# Interface variants of a minibinder against a bacterial (p)ppGpp synthetase/hydrolase

The starting design was a 74-residue minibinder that laid two helices against a bacterial bifunctional (p)ppGpp synthetase/guanosine-3',5'-bis(diphosphate) 3'-pyrophosphohydrolase. All structures and effects described here came from computation, not from experiment.

Target sequence: MSTLEKALALAARYHEGQVDRSGQPYILHPLRLMMQLDDPSHQMIALLHDVVEDTPITLKDLEREGFSESVLSVVDLLTHRAEDSYEDYIARLKPNRVARKIKLLDLIDNMDVRRLDHVPDERDWARMQRYQRAWATLNDLPSV

Starting design: MSAKYRRRILAGMRQILRESEDPTLSVPQYRALYLALRVLLEINPSPEAAAIVAEHRRRYERAVREDARRRGLR

Structure prediction before any mutation:
């Protein structure tokens, strides 16, 4: 089994039964990101990027599965932790080219209102604003 | 898993198959899509899901052959 095949199997297992805010299977999100990448290490990072954040699985668990430090260091950067402001999290990942590339895809996927099953409410729009600000920061666009 | 969840997995598989019609996809992207569909088939092991995997496998195999031809491999 290739390392990419292992990452796919683990992501599917760890996100099993999880749904997004519109009730869609959560696993479809990392798959949509993976599909936009052609480097196998980037594909693995996209598949695993929310595993530590959204499941009980730790970076140590992933290390025991045989993922390289280069893959896991980027997964770590992409994991938003409660003690960090969202702005500090974005600032920390920004200098890493791979983390930045994958986070931009992540933000675009999260901002896609076509997948909402409802008219966006105030909480949805606040979340969209946070994501748009992060997208602008990662693209070096001026603050407004 | 609920029937609603499984139907939504299948809808995701249909979307992936539609996206695999993009002729600019690289061989690594075709391979990743094939592996993703195989994982989703395990979640929803139905005849339609199997047919989706088989169709994309054909597209992936075609992409591999075309890439080999471009590189002069046989």
């Amino acid at each position: 089994m290739s390392t990419l095949e292992k990452a796919l199997a683990l992501a599917a297992r760890y996100h099993e039964g999880q749904v997004d805010r519109s009730g869609q299977p959560y696993i479809l999100h990392p798959l949509r990101l993976m599909m936009q990448l052609d480097d196998p290490s980037h594909q693995m990072i996209a598949l695993l990027h929310d595993v530590v954040e959204d499941t009980p699985i730790t970076l140590k668990d992933l290390e025991r599965e045989g993922f390289s430090e280069s893959v896991l260091s980027v997964v770590d950067l992409l994991t938003h932790r409660a003690e960090d402001s969202y702005e500090d999290y974005i600032a920390r990942l920004k200098p890493n080219r791979v983390a930045r590339k994958i986070k931009l895809l992540d933000l675009i996927d999260n901002m896609d209102v076509r997948r909402l099953d409802h008219v966006p409410d105030e909480r949805d729009w606040a979340r969209m604003q946070r994501y748009q600000r992060a997208w602008a920061t990662l693209n070096d666009l001026p603050s407004v | 898993m609920s029937a609603k969840y499984r139907r939504r997995i299948l809808a995701g598989m249909r979307q992936i198959l539609r996206e695999s019609e993009d002729p600019t996809l690289s061989v690594p992207q075709y391979r990743a899509l094939y592996l993703a569909l195989r994982v989703l088939l395990e979640i929803n092991p139905s005849p339609e899901a199997a047919a989706i995997v088989a169709e994309h496998r054909r597209r992936y195999e075609r992409a591999v052959r075309e890439d080999a031809r471009r590189r002069g491999l046989r």

The binder's first helix ran along a target loop, from Gly17 to Pro25, and reached target Met35. Its second helix covered a largely nonpolar helical surface, including target Leu8, Leu28, Leu31, Met34 and Met35, with target Glu5 nearby.

Each mutant was built from and compared with the incumbent, the best design up to that point, and edits were carried forward only where stated. Residues belong to the binder unless marked as the target's.

## The two helical faces

The first mutant combined Ala32→Glu and Leu40→Ala. Ala32 had rested on target Met34, and Leu40 on target Leu28 and Leu31. Following these edits, the binder was predicted to bind far less tightly. No reliable pose emerged, perhaps because one edit put charge against a nonpolar surface while the other removed packing.

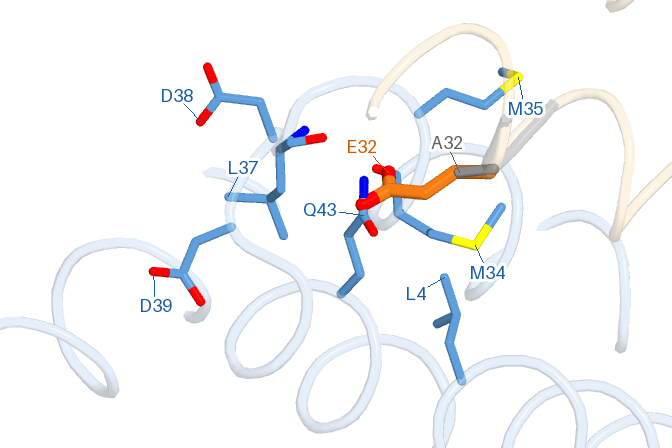
Ala32→Glu, overlaid on the earlier pose near target Met34, Met35 and Gln43, with the old side chain gray, the new one orange and target residues blue. Here and below, any dashes link polar atoms that lie close in one sampled model; a bond that most other predictions lack is treated as absent in the text.

Ile9→Trp and Gly12→Met enlarged first-helix residues that had contacted target Pro25 and grazed target Leu28, respectively. The pair probably left the binder binding far more weakly. The complex could not be modelled with confidence, and the added bulk may have held the helix away.

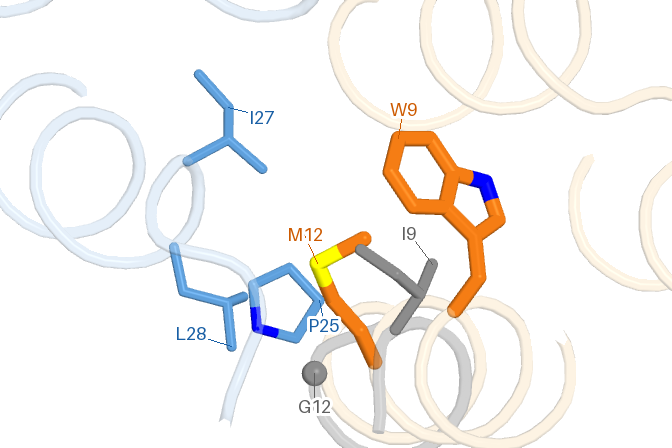
Gly12→Met and Ile9→Trp beside target Pro25, Ile27 and Leu28.

Lys4→Ala came with Arg8→Gly. Lys4 had made no lasting contact, whereas Arg8 had hydrogen-bonded to the backbone of target Gly23 and lain along target Gln24 and Pro25. The predicted effect was favorable, and this mutant became the incumbent. Ala4 stayed clear of the target and Gly8 only brushed it, so the contacts did not explain the gain.

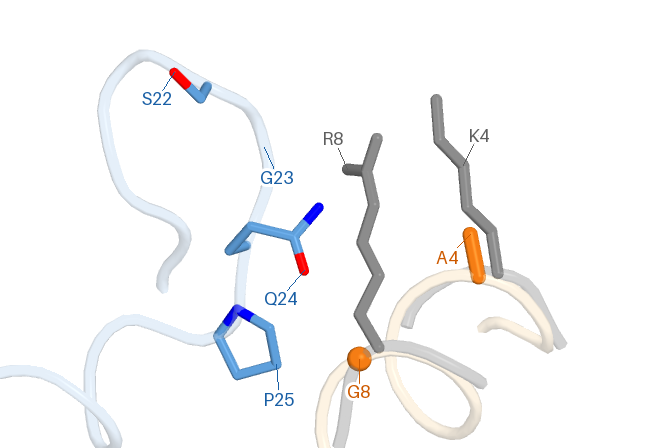
Arg8→Gly and Lys4→Ala, with the target loop from Ser22 to Pro25.

## The target's Gly17 loop and the second binder helix

Tyr5→His was paired with Ala32→Gln. Tyr5 had hydrogen-bonded to the backbone of target Gly17 and packed against target Val19 and Pro25, while Ala32 had met target Met34. Binding was computed to be far weaker than the incumbent's. His5 lost the hydrogen bond and the contact with target Val19, and Leu35 left target Leu8. A new hydrogen bond from Gln32 to target Gln43 apparently could not compensate.

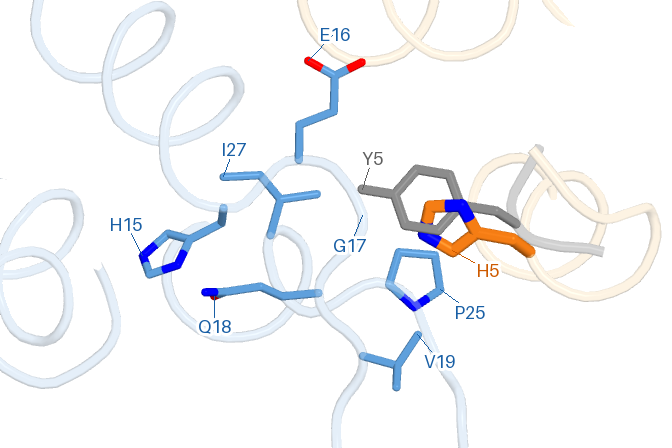
Tyr5→His near target Gly17, Val19 and Pro25.

Tyr5→Ile removed the same loop-binding ring, while Leu35→Asn replaced a side chain lying on target Leu4, Glu5 and Leu8. The model expected binding to fall steeply. It found no dependable placement, plausibly because isoleucine lacks a hydroxyl and asparagine is a poor partner for leucines.

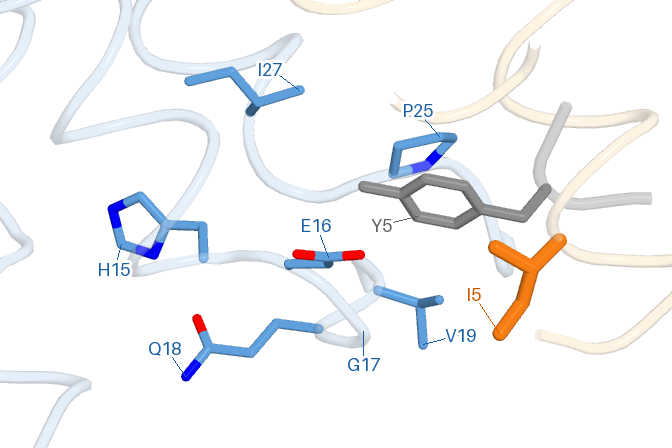
Tyr5→Ile near target Gly17, Val19 and Pro25.

Tyr5→Phe deleted only the hydroxyl at that loop, and Ala36→Val enlarged a residue touching target Leu31. Set against the incumbent, this mutant was a far weaker predicted binder. Phe5 kept the packing without the hydrogen bond, and Val36 additionally reached target Met34 and Met35. The missing bond, crowding by valine, or both could have been responsible.

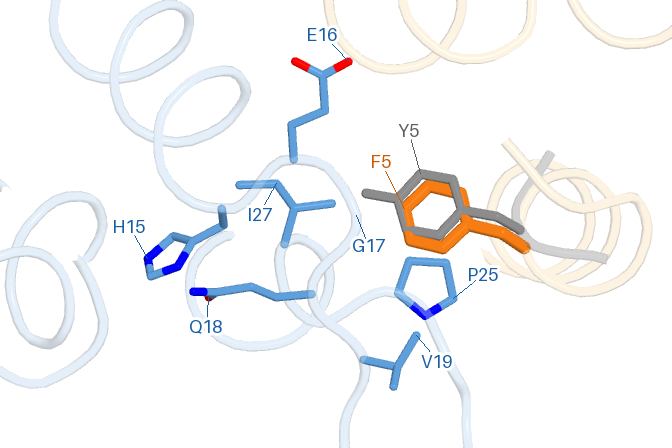
Tyr5→Phe near target Gly17, Val19 and Pro25.

## The target's Pro25 loop and the ends of the second helix

Gly8→Tyr and Gln29→Tyr placed rings where Gly8 had skimmed target Gln24, Pro25 and Leu28, and Gln29 had met target Leu37 and Asp38. Following these edits, the binder was expected to bind far less tightly. Its position became uncertain, suggesting that at least one ring fitted poorly.

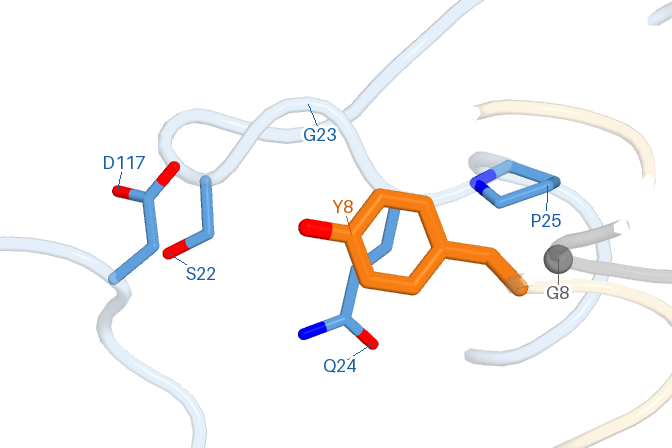
Gly8→Tyr beside target Gly23, Gln24 and Pro25.

Arg38→Val and Leu40→Pro replaced residues that had grazed target Glu5 and packed against target Leu31, respectively. In the prediction, they left the binder binding much more weakly. Val38 made no stable contact, and although Pro40 still met target Leu31, packing shifted elsewhere and Tyr5 lost its hydrogen bond. Proline, lacking a backbone NH, likely distorted the helix.

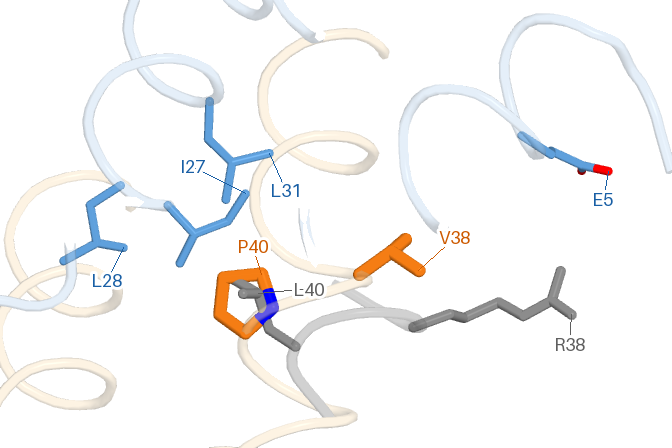
Leu40→Pro and Arg38→Val, with target Glu5, Leu28 and Leu31.

Met1→Ser shortened a residue resting on target Glu16, and Gly8→Lys added a side chain where glycine had brushed the loop. Together they had essentially no predicted effect. Ser1 lost its contact, while Lys8 hydrogen-bonded to the backbone of target Gly23 and lay along target Gln24 and Pro25. The changes may have cancelled, or each may have mattered little.

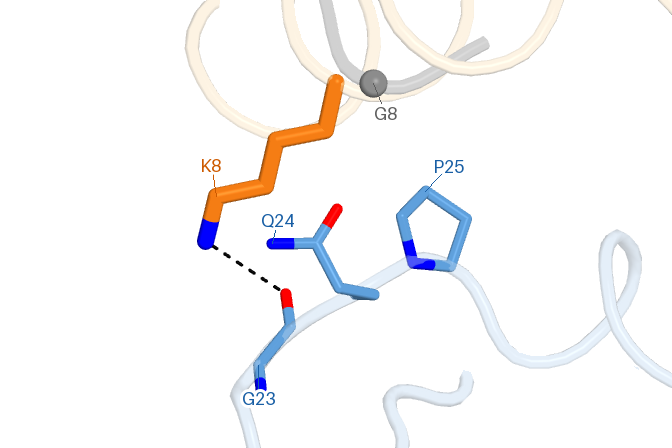
Gly8→Lys beside target Gly23, Gln24 and Pro25.

## The surfaces around target Glu5 and Met34

Ser26→Asn altered a loop residue just reaching target Asp38, and Leu35→Tyr replaced the leucine on target Leu4, Glu5 and Leu8. Computed binding was on par with the incumbent's. Asn26 remained marginal, and Tyr35 kept contact with target Glu5 and Leu8, suggesting room for a ring there.

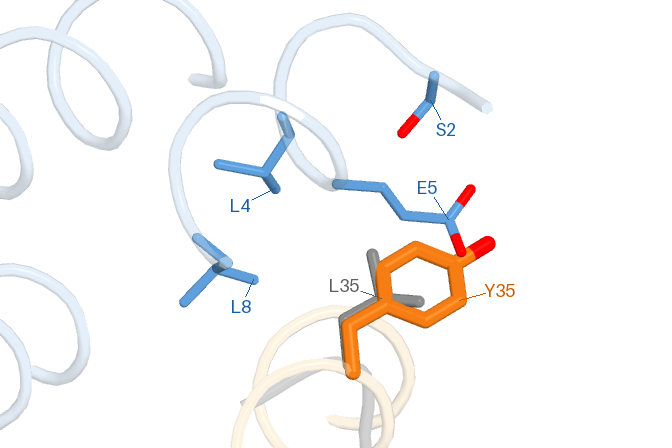
Leu35→Tyr beside target Leu4, Glu5 and Leu8.

Ile9→Glu and Leu35→Glu put acids in place of the side chains on target Pro25 and on target Leu4, Glu5 and Leu8. The model expected a large fall in binding. Glu9 still touched target Pro25, but Glu35 lost the leucine contacts and sat close to target Glu5, and Leu40 left target Leu31. Repulsion between like charges probably contributed.

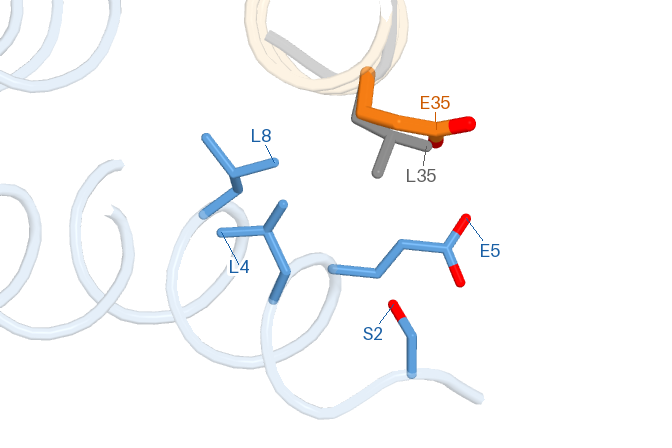
Leu35→Glu beside target Leu4, Glu5 and Leu8.

Ser26→His accompanied Ala32→Met, at positions that had grazed target Asp38 and rested on target Met34, respectively. Set against the incumbent, this mutant was a stronger predicted binder, and both edits were carried forward. His26 made no persistent contact, whereas Met32 spanned target Met34, Met35 and Gln43. Its flexible, nonpolar side chain was the likelier source of the gain, although it was not tested alone.

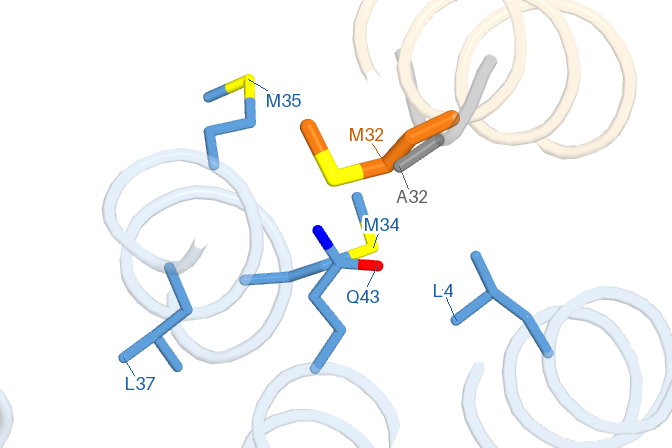
Ala32→Met among target Met34, Met35 and Gln43.

## The target's Leu8 patch and Met35

Tyr5→Leu replaced the ring bonded to target Gly17, and Val39→Tyr enlarged a residue on target Leu8. Following these edits, binding was predicted to be far less tight. No trustworthy pose was found, possibly reflecting the lost hydroxyl or crowding at position 39.

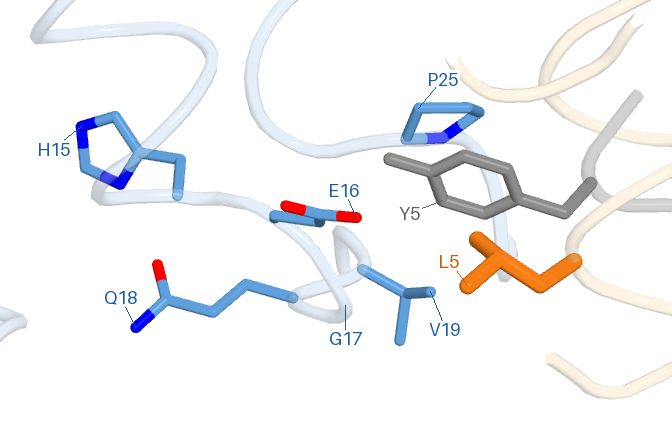
Tyr5→Leu near target Gly17, Val19 and Pro25.

Gln29→Lys and Leu35→Arg added positive charge. In this incumbent, Gln29 had only brushed target Asp38, and Leu35 had covered target Glu5 and Leu8. The edits probably left the binder binding far more weakly. Lys29 hydrogen-bonded to the backbone of target Met35, and Arg35 formed a salt bridge with target Glu5 but left target Leu8. These polar contacts may not have repaid the lost packing and the cost of desolvating the charges.

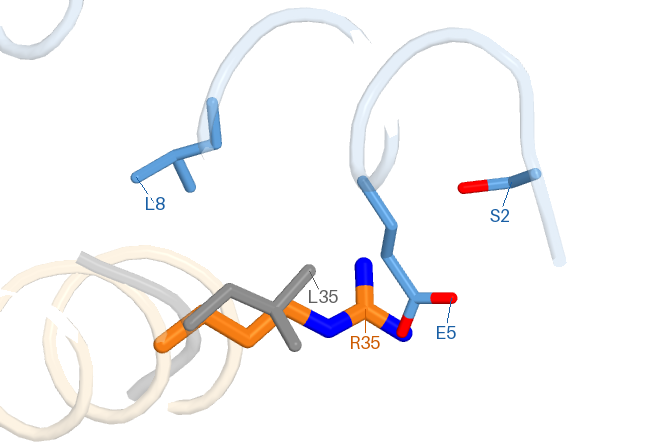
Leu35→Arg beside target Ser2, Glu5 and Leu8.

Ile9→Trp and Ile16→Met changed the residues touching target Pro25 and Met35, respectively. The predicted effect was unfavorable. Both contacts survived and Trp9 also reached target Ile27, but Leu40 lost target Leu28 as the second helix gained contacts with target Ala9 and Ala12. The large indole may have shifted the binder's seating.

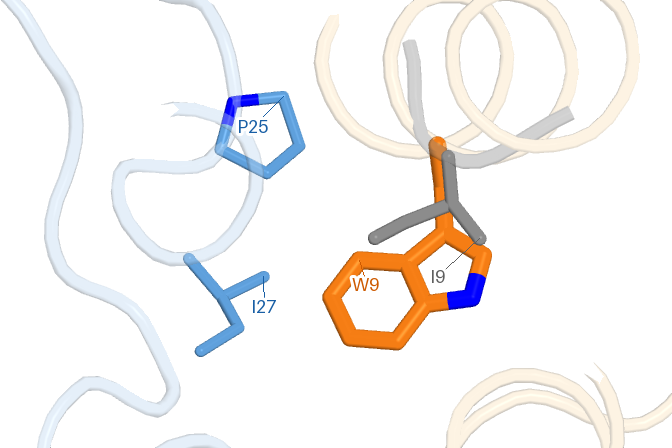
Ile9→Trp beside target Pro25 and Ile27.

Leu33→Phe enlarged a residue on target Met35, while Leu35→Ala trimmed the one on target Glu5 and Leu8. Modelled binding was about equal to the incumbent's. Phe33 stayed on target Met35, Ala35 scarcely reached target Leu8, and Arg31 lost a salt bridge to target Glu5. Those lost contacts seemed dispensable, unless Phe33 compensated.

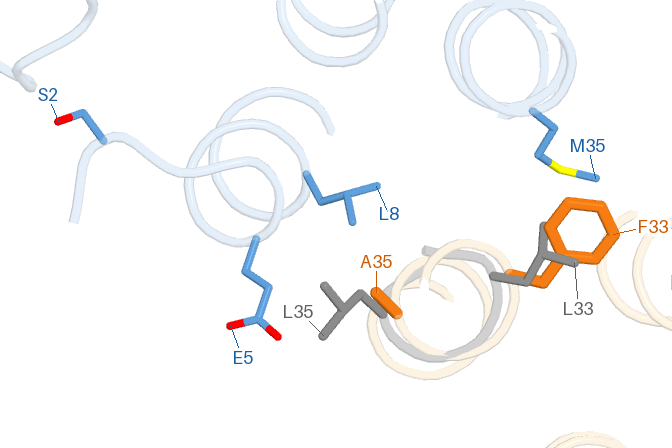
Leu35→Ala and Leu33→Phe, with target Glu5, Leu8 and Met35.

## The target loop and its neighboring leucines

Tyr5→Arg and Leu35→Phe replaced the ring on the target's Gly17 loop and the leucine on target Glu5 and Leu8. The model expected binding to drop sharply and gave no reliable pose. Because position 35 had accepted tyrosine, the loss of Tyr5 was the more plausible cause.

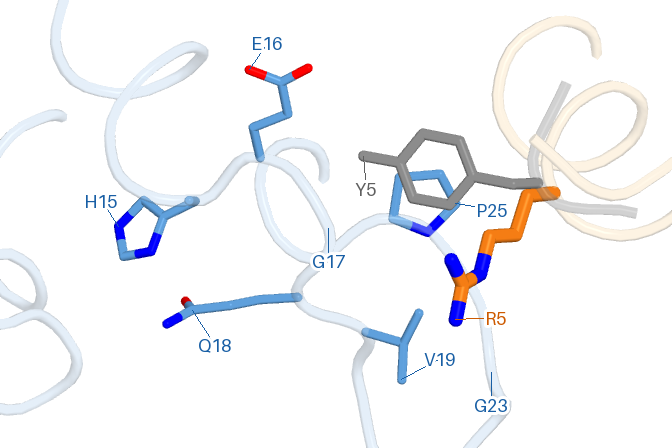
Tyr5→Arg near target Gly17, Val19 and Pro25.

Gly8→Tyr was combined with Leu40→Trp. Gly8 had skimmed the target loop, and Leu40 had sat against target Leu28 and Leu31. Compared with the incumbent, this mutant was a far weaker predicted binder. Its docking was uncertain, and either ring might have exceeded the available space.

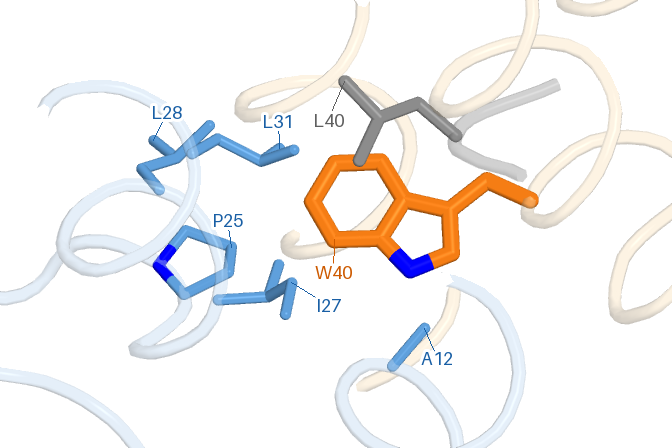
Leu40→Trp among target Ile27, Leu28 and Leu31.

Tyr5→Trp and Leu40→Arg altered the partners of target Gly17 and of target Leu28 and Leu31, respectively. Following these edits, the binder was predicted to bind far less tightly. No convincing complex emerged. Tryptophan may not have reproduced the tyrosine's bonding geometry, and arginine would have brought charge to a nonpolar patch.

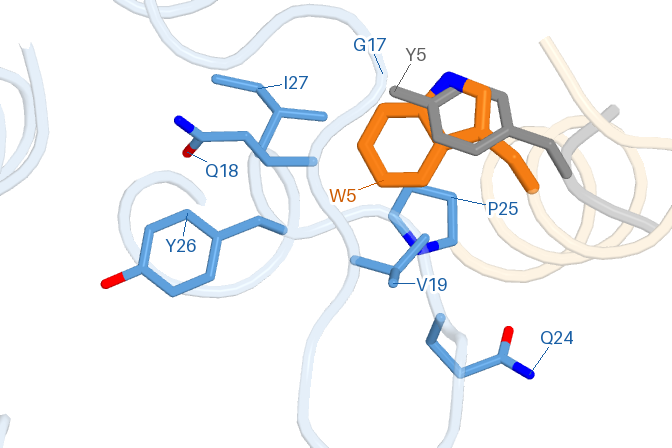
Tyr5→Trp, overlaid on the earlier pose near target Gly17, Val19 and Pro25.

## The interface as a whole

The best design overall carried Lys4→Ala, Arg8→Gly, Ser26→His and Ala32→Met. Its interface was confidently modelled, and its predicted binding was far stronger than that of the start.

Final design: MSAAYRRGILAGMRQILRESEDPTLHVPQYRMLYLALRVLLEINPSPEAAAIVAEHRRRYERAVREDARRRGLR

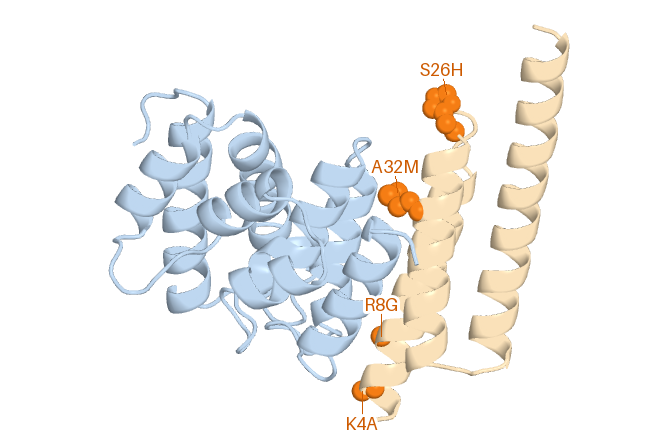
The final complex, with the target pale blue, the binder pale orange and side chains that differ from the start as orange spheres.

The predictions favored a mostly nonpolar interface, secured at the target loop by a hydrogen bond from Tyr5 to the backbone of target Gly17. Every mutant lacking Tyr5 or Leu40 fared far worse, although edits always came in pairs, so individual preferences remained inferences. The favored packing placed Ile9 on target Pro25, Met32 across target Met34, Met35 and Gln43, Ile16 and Leu33 on target Met35, Val39 on target Leu8, and Leu40 on target Leu28 and Leu31.

Position 8 accepted glycine or lysine, position 33 leucine or phenylalanine, and position 35 leucine, tyrosine or alanine. The predictions argued against mutants with large rings at positions 8, 9, 39 or 40, charge at positions 9, 32, 35 or 40, or proline within the second helix. They favored well-fitted nonpolar side chains over new polar contacts gained at the expense of packing.